# Nanobody design against a RelE/ParE family toxin: mutations at the helix and strand site

The target is a bacterial type II toxin-antitoxin system toxin of the RelE/ParE family, and the binder is a nanobody. The site poses a mixed chemical problem. Target helices present a greasy patch (A4, L5, Y8, F23) ringed by charges of both signs (K9, E13, K17, R21, E24, E27), and a neighbouring strand adds V66 and V68. A binder has to fill the patch with hydrophobic side chains while finding suitable partners for the charges around it.

Target sequence: MPVALKFYKSCPEELAKRLNRCFEDLENNPFWGPNIKVLKGEKRRYRYRVGDYRVIYGIDKEKNKVFVALIASRSSVYRSIN

Starting nanobody: QVQLVESGGGLVRTGGSLRLSCAASGSIFSYGSKKWYRQAPGLQREWIATISTRGETKYASSVEGRFTGSRENEETVYLYLNNLEPEDTAVYYCEVSLGVLSLSYWGQGTQVTVSS

Predicted complex (target, then binder):
Amino acid sequence: MPVALKFYKSCPEELAKRLNRCFEDLENNPFWGPNIKVLKGEKRRYRYRVGDYRVIYGIDKEKNKVFVALIASRSSVYRSIN
Amino acid sequence: QVQLVESGGGLVRTGGSLRLSCAASGSIFSYGSKKWYRQAPGLQREWIATISTRGETKYASSVEGRFTGSRENEETVYLYLNNLEPEDTAVYYCEVSLGVLSLSYWGQGTQVTVSS
Repeated sequence: MPVALKFYKSCPEELAKRLNRCFEDLENNPFWGPNIKVLKGEKRRYRYRVGDYRVIYGIDKEKNKVFVALIASRSSVYRSIN
Repeated sequence: QVQLVESGGGLVRTGGSLRLSCAASGSIFSYGSKKWYRQAPGLQREWIATISTRGETKYASSVEGRFTGSRENEETVYLYLNNLEPEDTAVYYCEVSLGVLSLSYWGQGTQVTVSS
């Protein structure tokens, strides 16, 4: 089971509802928005901010598909980047 | 486990109306966007409507203007079928999907039969 899916299935209900909205936004426009930021140091990676959490995703332009690689707290993502 | 239950189907005459419902339960995934499909005998399953988590709706051209979707709450959506024609006879299915996570779940469907 992908890591992001495991997180989603086990997260609190209120966070899951906000993540559902995030996933819809990414399906509609994954390239830019108020919660979207391009991550430095790695080509084709983005984050979508959901409160204290970050949704790390990529875009497969050939297939025109968004894939979520990781969902984690801000502090966990911060350590991974540094 | 996610459970989706479609209901509200039945037999109606041409020009009639029905309200279908799709109730999702069993996990937080059930709160996602809902899509309506239908499958007539001998044909491929066809997308007909999407109701977003925010209640926004989109329709296939084949049903636009006649069918209306709405969201009652996070778990339940409706599809109002108006001005029904025999060609609308099909099993109607509800899907919850999260494409970015490669997940989808389907109900067992509800039969709609439109007589002349």

Residues are numbered sequentially along each chain, not by an antibody scheme. Nothing here is measured: structures come from a prediction model, and every effect reported is read from how that model scores the interface. Each variant is built on the incumbent, the best design so far, which at first is the starting nanobody.

## 1. I28V

The mutation I28V, in CDR1, is predicted to be tolerated, with no real change, so the starting design remains the incumbent. I28 lies against the target's Y8, K9, E13 and A16. V28 keeps Y8, E13 and A16 but loses K9, and the binder's L101 lets go of A4. Valine is one carbon smaller yet equally greasy, which probably explains why so little changes.

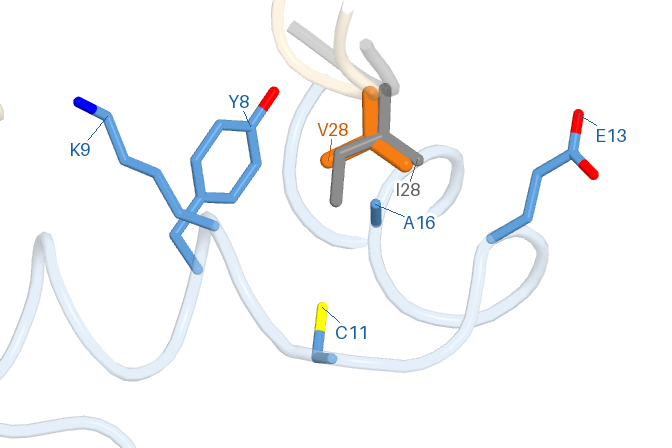
I28V in close-up, with the old side chain in gray, the new one in orange and the target's Y8, K9, C11, E13 and A16 in blue. These views use one predicted model apiece and draw its polar contacts as dashes; only those that persist from model to model count as bonds in the text.

## 2. F29V, R54N, Y105D

Together, F29V (CDR1), R54N (CDR2) and Y105D (CDR3) are expected neither to help nor to hurt, and the incumbent stays. F29 sits on the target's Y8, and V29 only grazes it. R54 pairs with E24 and D25 but also crowds the like-charged R21; N54 gives up both the attraction and the repulsion, which may roughly cancel. Residue 105 has no steady target contact before or after. The three effects cannot be separated.

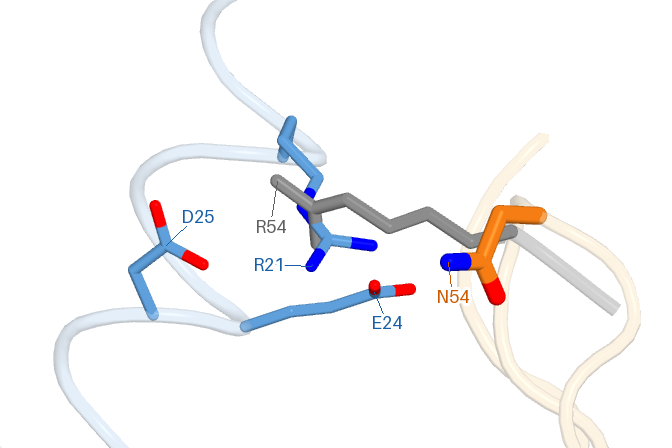
R54N in close-up, with the target's R21, E24 and D25.

## 3. Y31F

Y31F, in CDR1, is predicted to be tolerated, and the incumbent is unchanged. Y31 hydrogen-bonds to the target's E13 and lies against E13 and K17. F31 keeps the same two neighbours without the hydrogen bond, and the binder's framework residue E74 loses its salt bridge with K17. The aromatic ring survives the swap, so its contacts may make up for much of the missing hydroxyl.

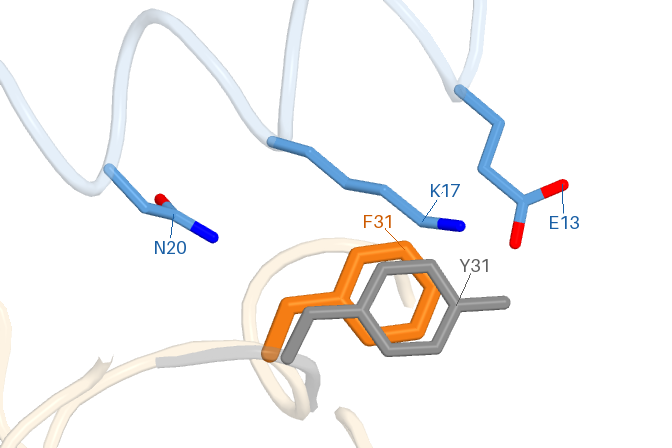
Y31F in close-up, with the target's E13, K17 and N20.

## 4. L98I

For L98I, in CDR3, the model gives a predicted gain, and the variant becomes the incumbent. Both side chains rest on the target's Y8 and F23, so the direct contacts do not explain the improvement. Elsewhere, V100 gains a backbone hydrogen bond to E27, while E74 loses its salt bridge with K17 and L101 its contact with A4. Isoleucine is as hydrophobic as leucine but shaped differently, and a better fit is possible, though unproven.

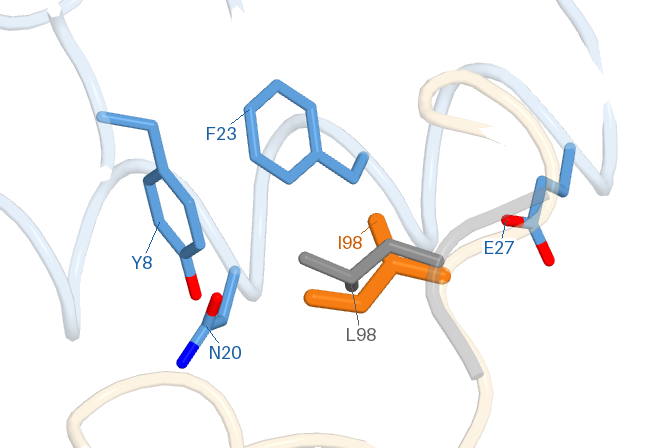
L98I in close-up, with the target's Y8, N20, F23 and E27.

## 5. Y31S

Y31S is predicted to be tolerated, leaving the L98I design as the incumbent. The tyrosine's hydrogen bond to the target's E13 and its contacts with E13 and K17 disappear. The much smaller S31 hydrogen-bonds to N20 instead. Nearby, E74 regains its salt bridge with K17, while F29 loses contact with L5 and K9. The new polar contacts may offset the lost ring.

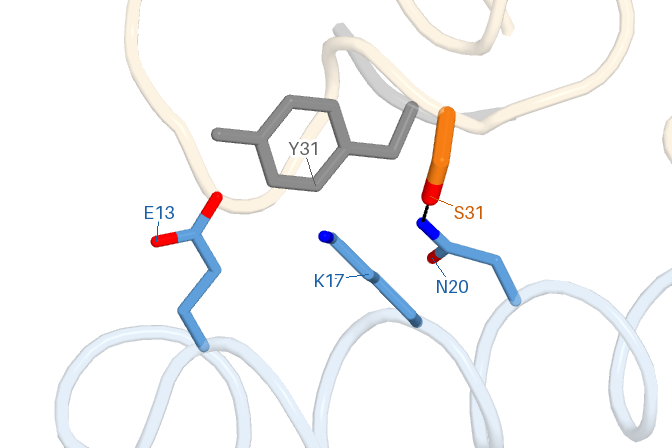
Y31S in close-up, with the target's E13, K17 and N20.

## 6. S33N

No real change is expected from S33N, also in CDR1, and the incumbent holds. S33 lies at the margin of the interface, with only a slight touch on the target's E24. N33 reaches both E24 and E27, but just as lightly, and I28 loses its contact with K9. Asparagine is larger and still uncharged, so it probably has little to offer two acids that it only brushes.

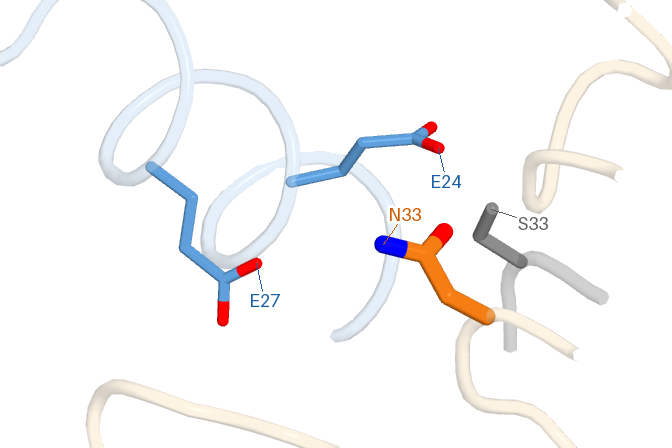
S33N in close-up, with the target's E24 and E27.

## 7. V100W

V100W, in CDR3, is predicted to be tolerated, and the incumbent carries on. V100 nestles among the target's F23, E27, V66 and V68, with a backbone hydrogen bond to E27. W100 holds F23 and V68, adds A4 and L5, and gives up V66, E27 and that hydrogen bond. Its neighbours shift too: I98 leaves Y8 and F23, and L101 trades F23 for L5, while S102 gains a hydrogen bond to K65. The large ring suits a greasy patch but seems to displace other hydrophobic contacts.

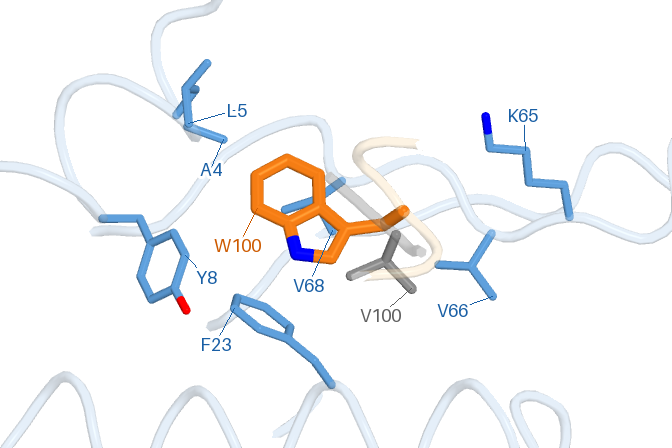
V100W in close-up, with the target's A4, L5, Y8, F23, K65, V66 and V68.

## 8. V100K

At the same position, V100K is predicted to be damaging, with a large loss, and is not carried forward. The incumbent's V100 sits against the target's F23, V66 and V68, as well as E27. With K100, the model no longer places the binder with confidence, so there are no new contacts to compare. The likely reason is charge: lysine is poorly suited to a largely hydrophobic pocket, even with an acid close by.

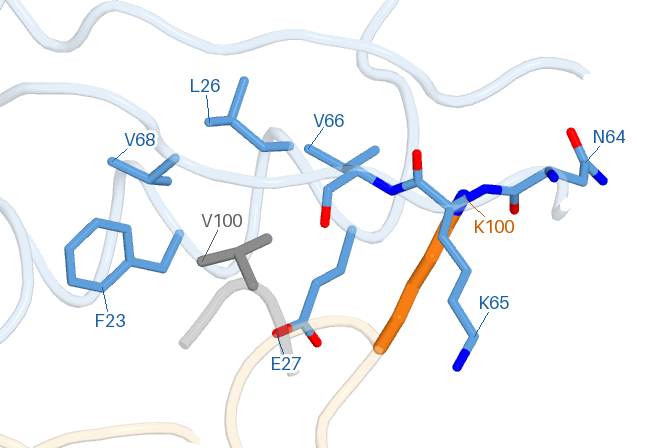
V100K in close-up, with the variant laid onto the earlier design's pose, and the target's F23, L26, E27, N64, K65, V66 and V68.

## 9. Y31L, I98T, L103P

The trio Y31L (CDR1), I98T and L103P (both CDR3) is expected to hurt badly, so the incumbent stays. Before the change, Y31 hydrogen-bonds to the target's E13 and also touches K17, I98 covers Y8 and F23, and L103 rests on L5. Afterwards the binding pose is too uncertain to read. Threonine is more polar than isoleucine and may suit Y8 and F23 less well, but the loss belongs to the trio and cannot be pinned on one mutation.

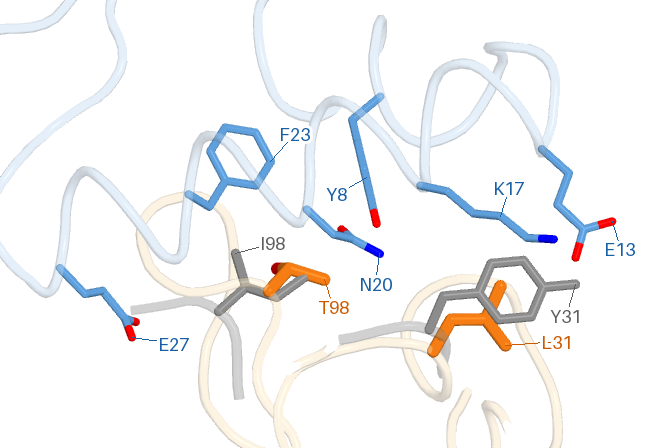
Y31L and I98T in close-up, with the target's Y8, E13, K17, N20, F23 and E27.

## 10. S52G

S52G, in CDR2, is predicted to be tolerated, and the incumbent does not change. S52 makes only fleeting contact with the target's E24, and so does G52. The one other shift is unfavourable on paper: the binder's E56 now lies near E24, acid beside acid. Because the serine side chain does so little here, removing it probably costs little.

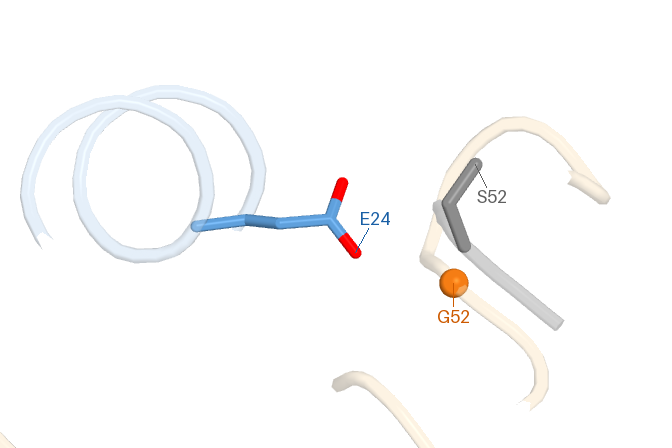
S52G in close-up, with the target's E24.

## 11. S52T

S52T, again in CDR2, makes no predicted difference of note, and the incumbent remains. T52 brushes the target's E24 as lightly as S52 does. E74 regains its salt bridge with K17, without a visible benefit to the prediction. Threonine keeps serine's hydroxyl and adds only a methyl group, a small change at a spot with little contact.

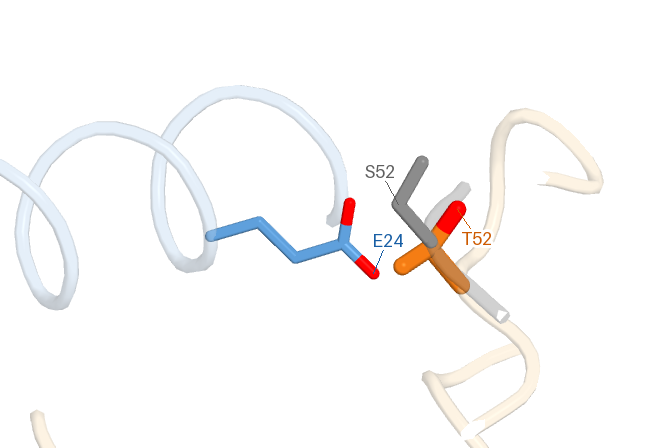
S52T in close-up, with the target's E24.

## 12. Y31W, I98V, L101K

Combining Y31W (CDR1) with I98V and L101K (both CDR3) brings a large predicted loss, and the incumbent is kept. In that design Y31 meets the target's E13 and K17, while I98 and L101 both lie on Y8 and F23. The model finds no pose for the variant that it trusts. Putting lysine's charge in place of L101 on a greasy surface is a plausible cause, but nothing here isolates it from the other two mutations.

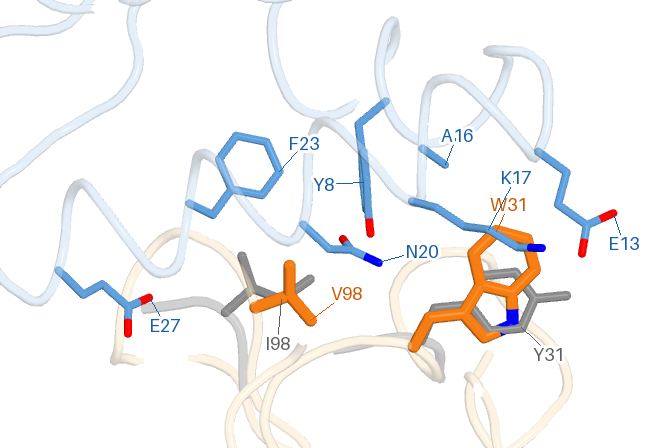
Y31W and I98V in close-up, with the variant laid onto the earlier design's pose, and the target's Y8, E13, A16, K17, N20, F23 and E27.

## 13. I28P, F29L, I98L

I28P and F29L in CDR1, together with I98L in CDR3, are predicted to be tolerated as a set; the incumbent is retained. P28 keeps the target's A16, loses Y8 and K9, and makes its backbone hydrogen bond to N20 rather than Y8. L29 drops the contacts of F29 with L5, Y8 and K9 but gains a backbone hydrogen bond to Y8. L98 still covers Y8 and F23, and E74 pairs with K17. All three new residues are hydrophobic, which may help the site absorb the rearrangement.

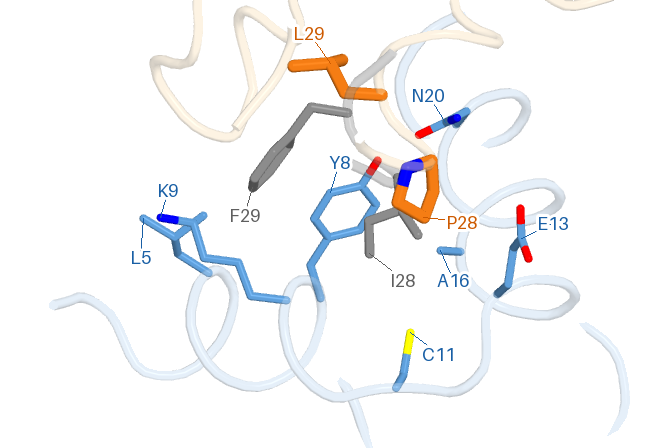
I28P and F29L in close-up, with the target's L5, Y8, K9, C11, E13, A16 and N20.

## 14. G99F

G99F, in CDR3, is predicted to be damaging, a plain loss, and the incumbent stays. G99 makes a backbone hydrogen bond to the target's E27. F99 replaces it with side-chain contact against E27, and V100 loses both its own backbone hydrogen bond and its contact with that residue. K35 gains a salt bridge with E27, which does not rescue the prediction. A bulky ring where there was no side chain probably disturbs the loop.

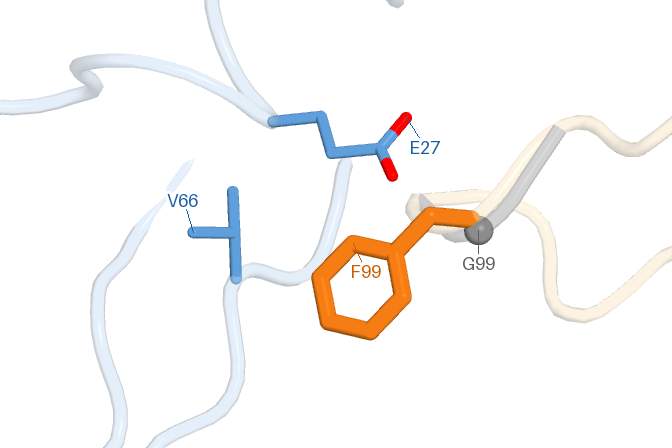
G99F in close-up, with the target's E27 and V66.

## 15. F29I

F29I, in CDR1, is predicted to be advantageous and becomes the incumbent, joining L98I. F29 touches the target's L5, Y8 and K9, whereas I29 touches Y8 alone. Fewer contacts accompany a better prediction, so the contacts do not explain the gain. Isoleucine is smaller than phenylalanine but still hydrophobic, which at least suits what remains, the face of Y8.

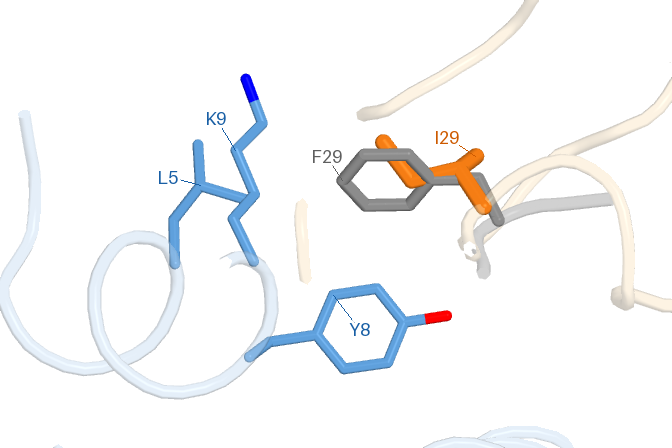
F29I in close-up, with the target's L5, Y8 and K9.

## 16. I28Y

I28Y is expected to make little difference, so the incumbent with I29 and I98 stands. I28 contacts the target's Y8, K9 and A16. Y28 loses K9 but adds C11, P12 and E13, with side-chain hydrogen bonds to the backbone of C11 and E13, and backbone hydrogen bonds to Y8 and N20. S33, meanwhile, loses E24. Tyrosine's size and hydroxyl plausibly account for the wider reach, yet the richer contacts bring no predicted gain.

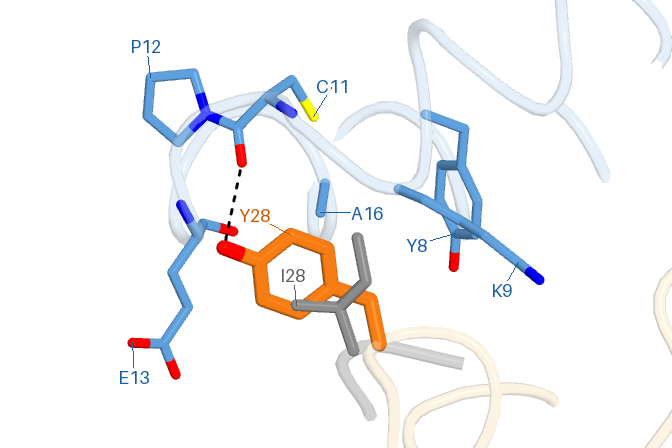
I28Y in close-up, with the target's Y8, K9, C11, P12, E13 and A16.

## 17. T53S

T53S, in CDR2, is predicted to be tolerated, and the incumbent is unchanged. T53 engages the target's E24 through backbone and side-chain hydrogen bonds as well as close contact. S53 preserves both hydrogen bonds and loses only the contact, in keeping with a missing methyl group and a retained hydroxyl. S33 also leaves E24, and E74 drifts towards the like-charged E13.

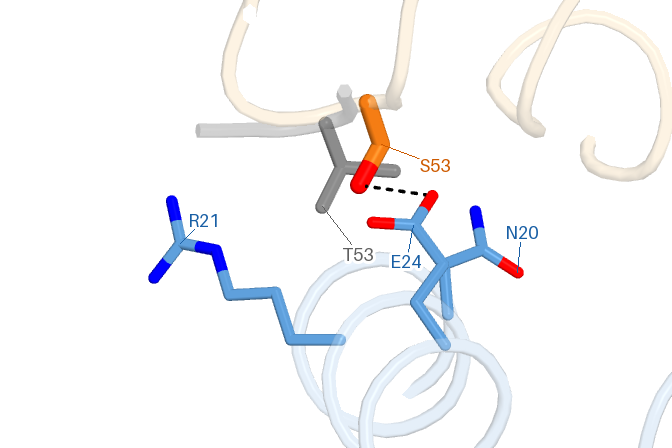
T53S in close-up, with the target's N20, R21 and E24.

## 18. S33P, R54N, V100P

S33P (CDR1), R54N (CDR2) and V100P (CDR3) together give a predicted gain, and the variant becomes the incumbent. P33 stays against the target's E24, as S33 does. N54 again abandons E24 and D25 along with the repulsion from R21. P100 keeps F23, E27 and V66, and exchanges its backbone hydrogen bond to E27 for one with the backbone of V68. S52 gains a hydrogen bond to E24 and L101 regains A4, while G99 loses its bond to E27. Proline's rigidity may steady the loops, but the gain belongs to the set.

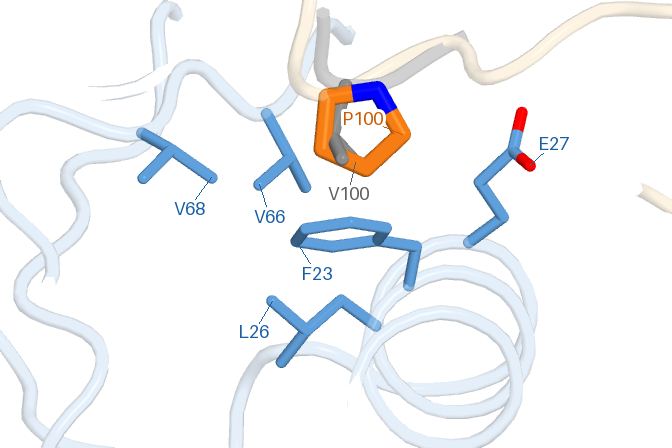
V100P in close-up, with the target's F23, L26, E27, V66 and V68.

## The final design

The last incumbent is the best design overall. It carries F29I, S33P, R54N, L98I and V100P, and its predicted improvement over the starting nanobody is large, although the model is only moderately confident in the interface.

Final nanobody: QVQLVESGGGLVRTGGSLRLSCAASGSIISYGPKKWYRQAPGLQREWIATISTNGETKYASSVEGRFTGSRENEETVYLYLNNLEPEDTAVYYCEVSIGPLSLSYWGQGTQVTVSS

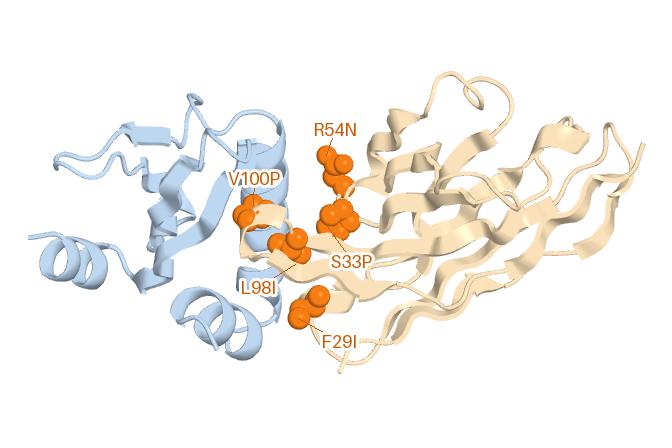
The whole final complex, with the target in pale blue, the binder in pale orange and the side chains that differ from the start as orange spheres.

## What this target wants from a binder

The predictions favor a hydrophobic CDR3 against the target's Y8, F23, V66 and V68. Position 98 does best with isoleucine, and position 100 accepts valine or tryptophan but not lysine; proline there appears only within a favorable set. L101 and L103 are best left as leucines, since lysine at 101 and proline at 103 occur only in trios with large predicted losses. Position 99 favors glycine over phenylalanine. Its backbone hydrogen bond to E27 is not essential, because the final design lacks it.

In CDR1, position 28 needs little more than a side chain that can lie along the helix: valine and tyrosine are both tolerated. Isoleucine is the favored choice at 29. Position 31 tolerates phenylalanine and serine as well as tyrosine, so neither the ring nor the hydrogen bond to E13 looks indispensable.

Around the charged rim, a small hydroxyl residue at 53 serves E24 well, and position 52 is permissive. R54 seems dispensable, though asparagine there is tested only alongside other mutations, as is proline at 33. The salt bridge between E74 and K17 comes and goes without tracking the outcomes. Above all, the predictions favor avoiding lysine in the greasy center and bulk at 99, and they caution against counting contacts: two of the gains arrive without contacts that explain them.